Q: A lone histidine sits beside a run of glutamates on a helical face of the target, a transcriptional repressor from Variovorax sp. PDC80. The binder is a nanobody, and numbering is sequential along each chain.

Target: MRHAVRTRTDPRHVPLELEILAESARNRSVAKFFQRADRAIHEKIEGVVEAIPSARGLSAAELEATIDVIVAMSDGLVFRAVGNPKMNKEEVGKVMQRVVRFLVEDRKS

Starting binder: QVQLVETGGGLVQPGGSLRLSCTASGFIFSSNRMTWYRQAPGKQRELVAVITPSGGLANYTDSVRGRFTISRDNTKNMVYLQMNSLKPEDTAVYYCNVRYSISWGQGTQVTVSS

What kind of evidence is there?

A: The structures are predictions, and every effect on binding is computed from them rather than measured.

Q: The binder's Ser54, in CDR2, hydrogen-bonds to the target's Glu50. Is predicted binding better with S54R?

A: No, about the same. Arg54 forms a salt bridge with Glu50, apparently trading one polar link for a comparable one. The starting design remains the parent sequence.

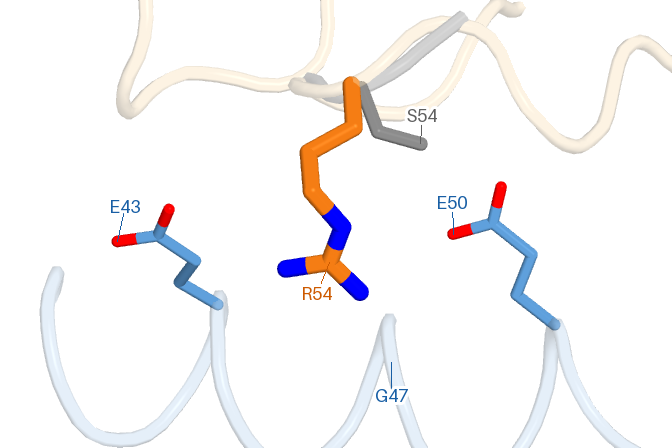
S54R near target Glu43, Gly47 and Glu50, with the old side chain gray, the new one orange and target residues blue. Here and below, any dashes link polar atoms that lie close in one sampled model; only those that persist from model to model count as bonds in the text.

Q: Ser31, in CDR1, grazes the target's Glu43. Is the S31Y variant expected to bind more tightly or more loosely than the parent sequence?

A: More loosely, so Ser31 stays. The complex cannot be modelled reliably, though a large ring may crowd this edge of the interface.

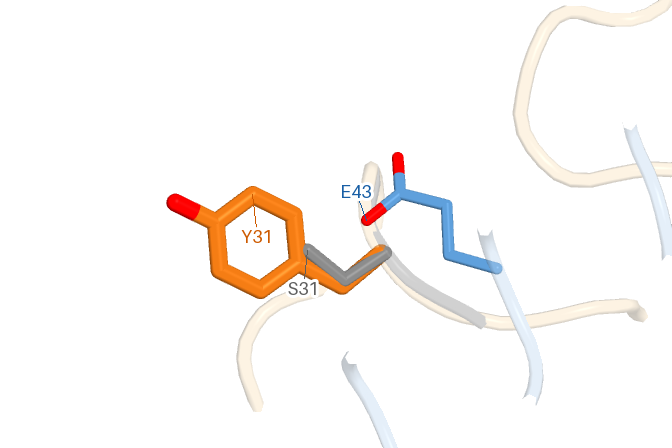
S31Y, overlaid on the earlier design's pose, beside target Glu43.

Q: Leu57, in CDR2, lies against target Glu50, Ala55, Arg56 and Leu63, and its backbone hydrogen-bonds to Glu50. What does L57F do to predicted affinity?

A: It decreases, and the replacement is dropped. No dependable pose emerges; a rigid ring may not fit where leucine does.

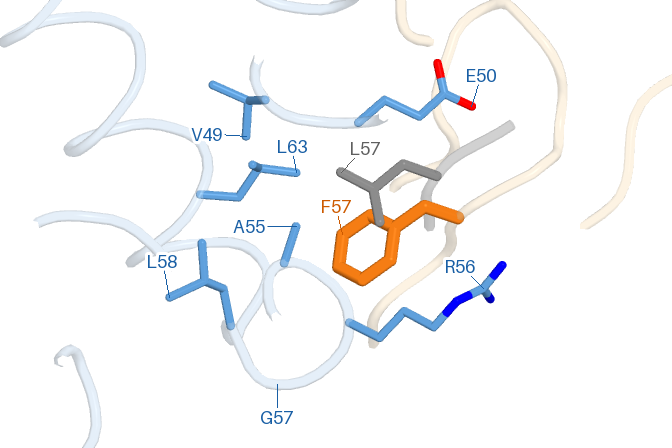
L57F among target Glu50, Ala55, Arg56 and Leu63.

Q: Would L57I, in that same niche, make a stronger or weaker predicted binder?

A: Weaker, with an uncertain pose, so Leu57 stays. Isoleucine is just as large and hydrophobic but branches nearer the backbone, which suggests that shape matters here.

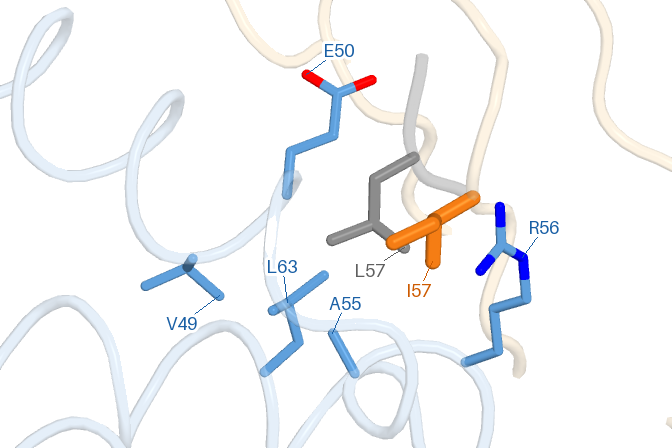
L57I among target Glu50, Ala55, Arg56 and Leu63.

Q: Back at Ser31, with its faint touch on target Glu43, is S31G a predicted improvement or regression?

A: Neither; it performs on par and is not adopted. Gly31 just brushes target Arg39 and Glu43, so the serine hydroxyl probably contributes little.

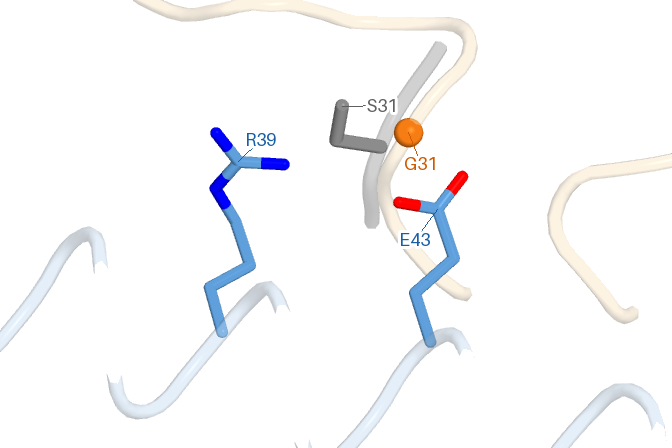
S31G near target Arg39 and Glu43.

Q: Arg33, in CDR1, forms salt bridges with target Glu46 and Glu64 and rests against Ile67. What happens to modelled binding with R33K?

A: It decreases, and Arg33 stays. The pose is unreliable, but lysine, though still positive, lacks the broad guanidinium group that may be needed to span both glutamates.

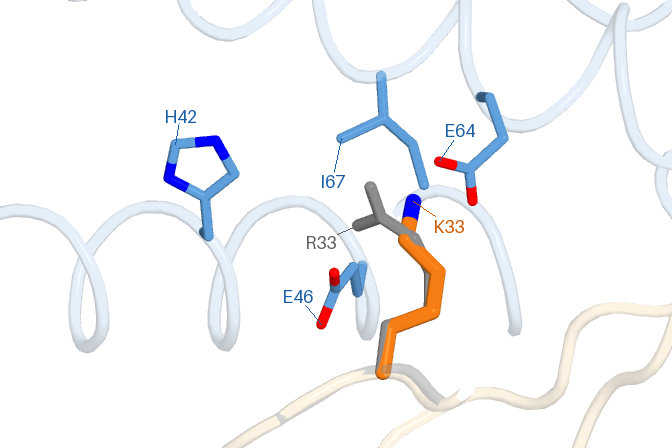
R33K, overlaid on the earlier design's pose, near target Glu46, Glu64 and Ile67.

Q: Is predicted binding better with R33Q, replacing that same bridging arginine?

A: No, worse, so it is discarded. The binder cannot be placed with confidence, but a neutral glutamine cannot form either salt bridge, which is the likely cost.

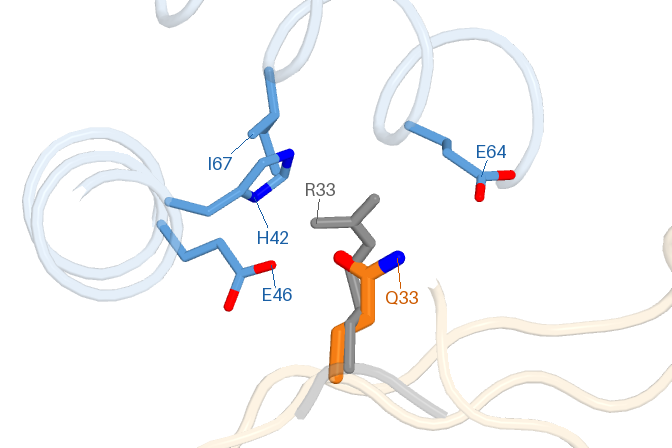
R33Q near target Glu46, Glu64 and Ile67.

Q: Gly56, in CDR2, hydrogen-bonds through its backbone to target Glu50. Is G56S expected to bind more tightly or more loosely?

A: More loosely, so Gly56 stays. There is no trustworthy structure to explain it, though the loop may need a backbone shape that glycine adopts most easily.

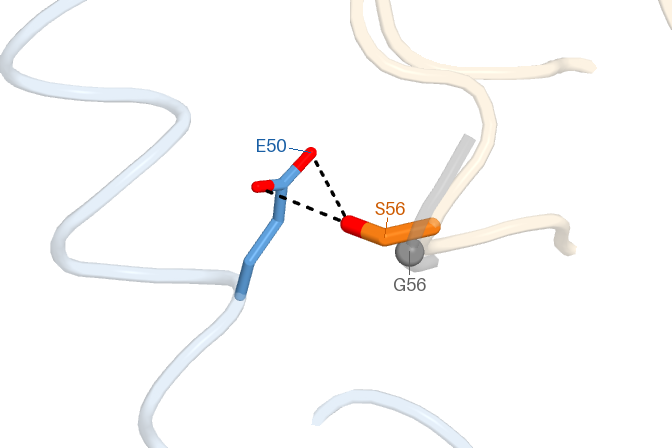
G56S beside target Glu50.

Q: Val50, in CDR2, sits against target Ala60. How does V50I affect computed affinity?

A: Affinity decreases, and the valine is kept. The pose is uncertain; perhaps this close contact leaves no room for another carbon.

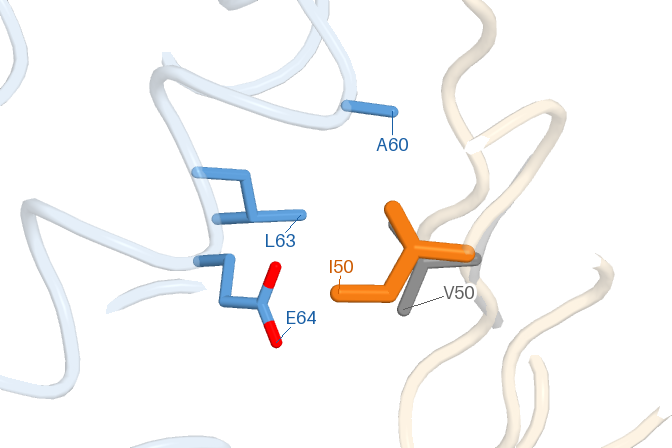
V50I near target Ala60, Leu63 and Glu64.

Q: Asn32, in CDR1, only skims target Arg39. Would N32Q give a stronger or weaker predicted binder?

A: Weaker, so it is set aside. No reliable pose results, and such a faint original contact does not explain the loss.

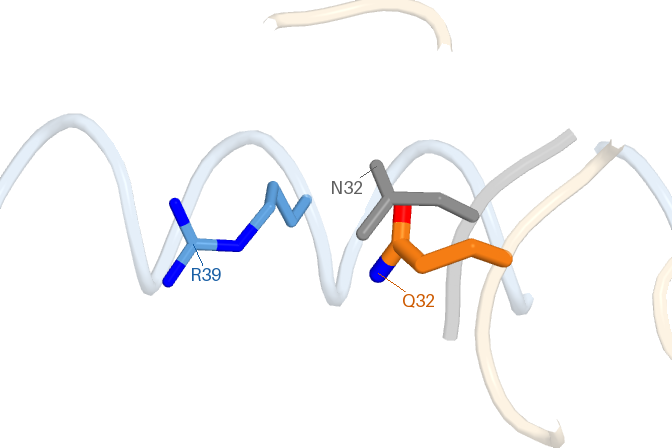
N32Q beside target Arg39.

Q: Pro53, in CDR2, leans on target Glu46. Is P53S a predicted improvement or regression?

A: A large improvement, and it becomes the parent sequence. Ser53 hydrogen-bonds to Glu46 through both side chain and backbone. The binder's Thr52 now touches target Glu46 and Glu50 and hydrogen-bonds to the latter, while Gly56 and Leu57 lose their backbone bonds to Glu50. Proline has neither a backbone NH nor a hydroxyl, so serine probably wins by offering donors to the carboxylate and letting the loop resettle.

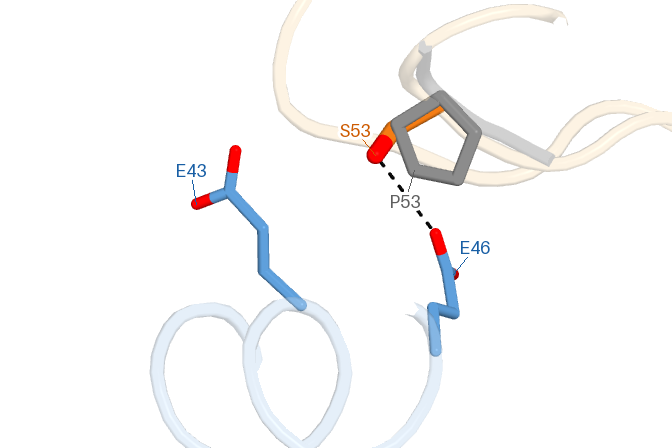
P53S near target Glu43 and Glu46.

Q: In this new parent sequence, Arg33 still bridges target Glu46 and Glu64. What happens to modelled binding with R33N?

A: It decreases sharply, and Arg33 stays. The pose is unresolved, but a short, neutral asparagine presumably lacks both the reach and the charge for that acidic pair.

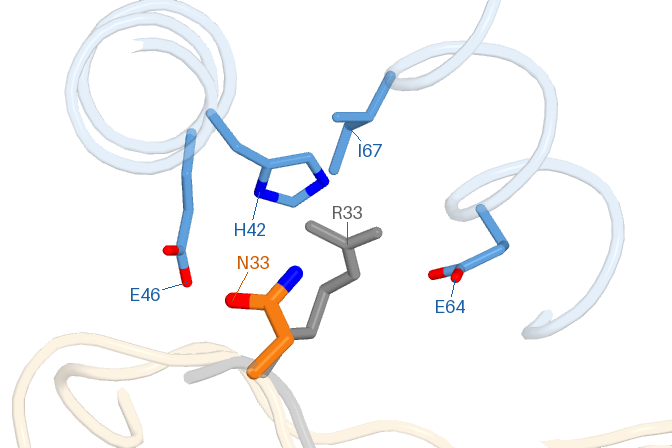
R33N near target Glu46, Glu64 and Ile67.

Q: Leu57 still nestles against target Glu50, Ala55, Arg56 and Leu63. Is predicted binding better with L57Y?

A: No, far worse, so it is dropped. Again there is no dependable pose. Alongside phenylalanine and isoleucine, tyrosine suggests a niche suited to leucine's particular shape.

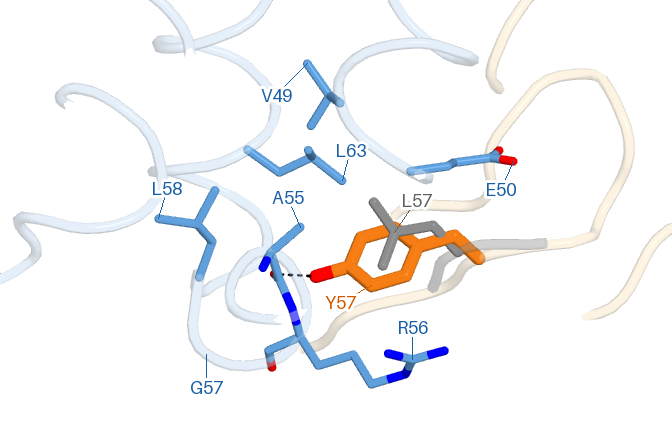
L57Y among target Glu50, Ala55, Arg56 and Leu63.

Q: With Ser53 present, is R33K, between target Glu46 and Glu64, expected to bind more tightly or more loosely than the parent sequence?

A: More loosely, so arginine is retained. Lys33 touches both glutamates but forms a salt bridge only with Glu64, and the Ile67 contact is gone. The binder's Asn59 gains a contact with target Ser59, which apparently does not compensate.

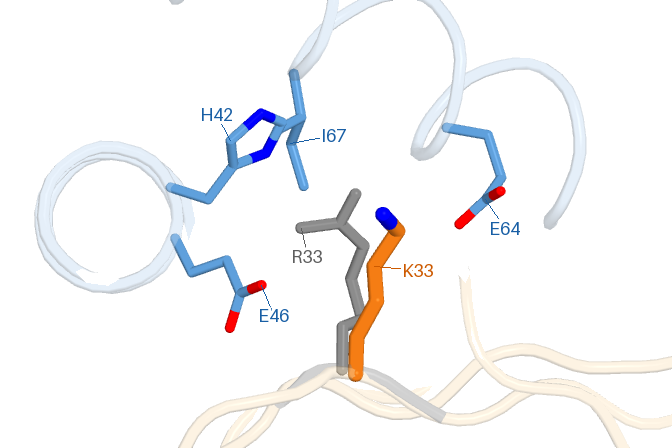
R33K near target His42, Glu46, Glu64 and Ile67.

Q: What does R33S, replacing the same two salt bridges and Ile67 contact, do to computed affinity?

A: Affinity decreases greatly, and Arg33 stays. Ser33 scarcely reaches target Glu46 and makes no salt bridge. Every replacement here points to a need for both length and arginine's broad charged tip.

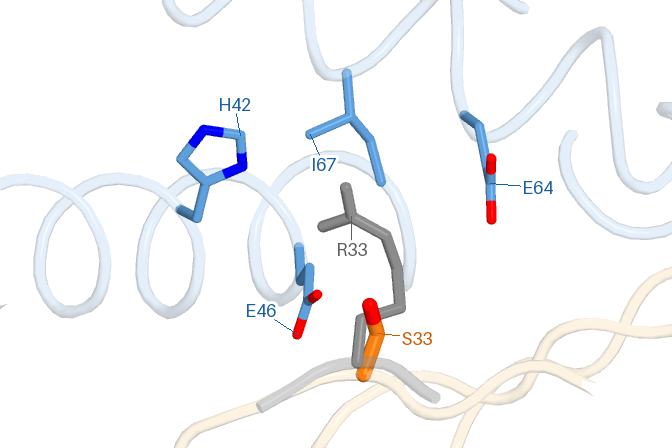
R33S near target Glu46, Glu64 and Ile67.

Q: Arg99, in CDR3, forms a salt bridge with target Asp38, and both touches and hydrogen-bonds to His42. Would R99Y make a stronger or weaker predicted binder?

A: Much stronger, and it is carried forward. Tyr99 rests against His42, giving up the salt bridge and hydrogen bond. Elsewhere, the binder's Gly56 regains its backbone bond to target Glu50, Asn59 gains a hydrogen bond to the backbone of target Arg56, and Asn32 loses contact with target Arg39. An aromatic ring may suit the histidine better, or help the binder seat itself, but the contacts alone do not explain so large a gain.

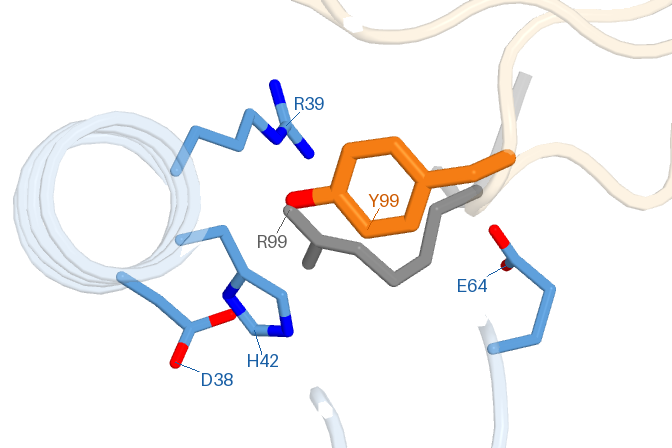
R99Y near target Asp38, Arg39, His42 and Glu64.

Q: Which design is best overall?

A: P53S+R99Y, which has a confidently modelled interface and is predicted to bind far better than the start.

Final binder: QVQLVETGGGLVQPGGSLRLSCTASGFIFSSNRMTWYRQAPGKQRELVAVITSSGGLANYTDSVRGRFTISRDNTKNMVYLQMNSLKPEDTAVYYCNVYYSISWGQGTQVTVSS

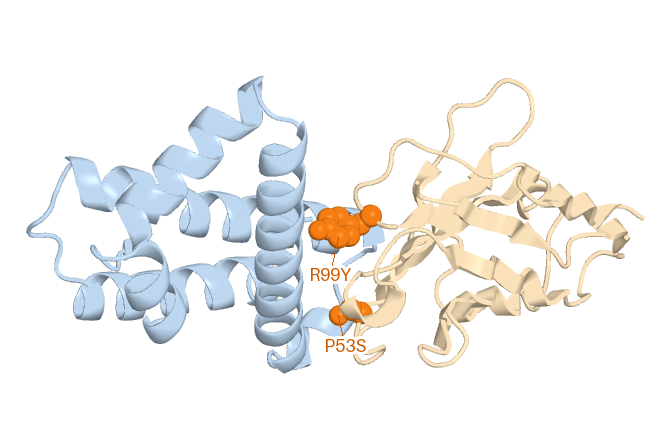
The whole final complex, with the target pale blue, the binder pale orange and the side chains that differ from the start as orange spheres.

Q: What does this target want from a binder?

A: The predictions favor a binder that answers its glutamates: arginine at 33 to span target Glu46 and Glu64, serine at 53 to donate hydrogen bonds to Glu46, and donors such as Thr52 and Ser54 for Glu50. They also favor tyrosine at 99 against target His42, leucine at 57 against Ala55 and Leu63, valine at 50 against Ala60, and glycine at 56.

The binder's Asn59, Tyr60 and Arg65 hydrogen-bond to the target's backbone between Ala55 and Ala60, and Tyr100 lies against target Arg39, though no round tests them.

The predictions argue against shortening or neutralizing Arg33, rings or isoleucine at 57, proline at 53, and enlarging binder residues 31, 32, 50 or 56, although many of those variants lack a reliable pose. Extra positive charge is not automatically useful on this acidic site: arginine brings no predicted gain at 54 and is outdone by tyrosine at 99.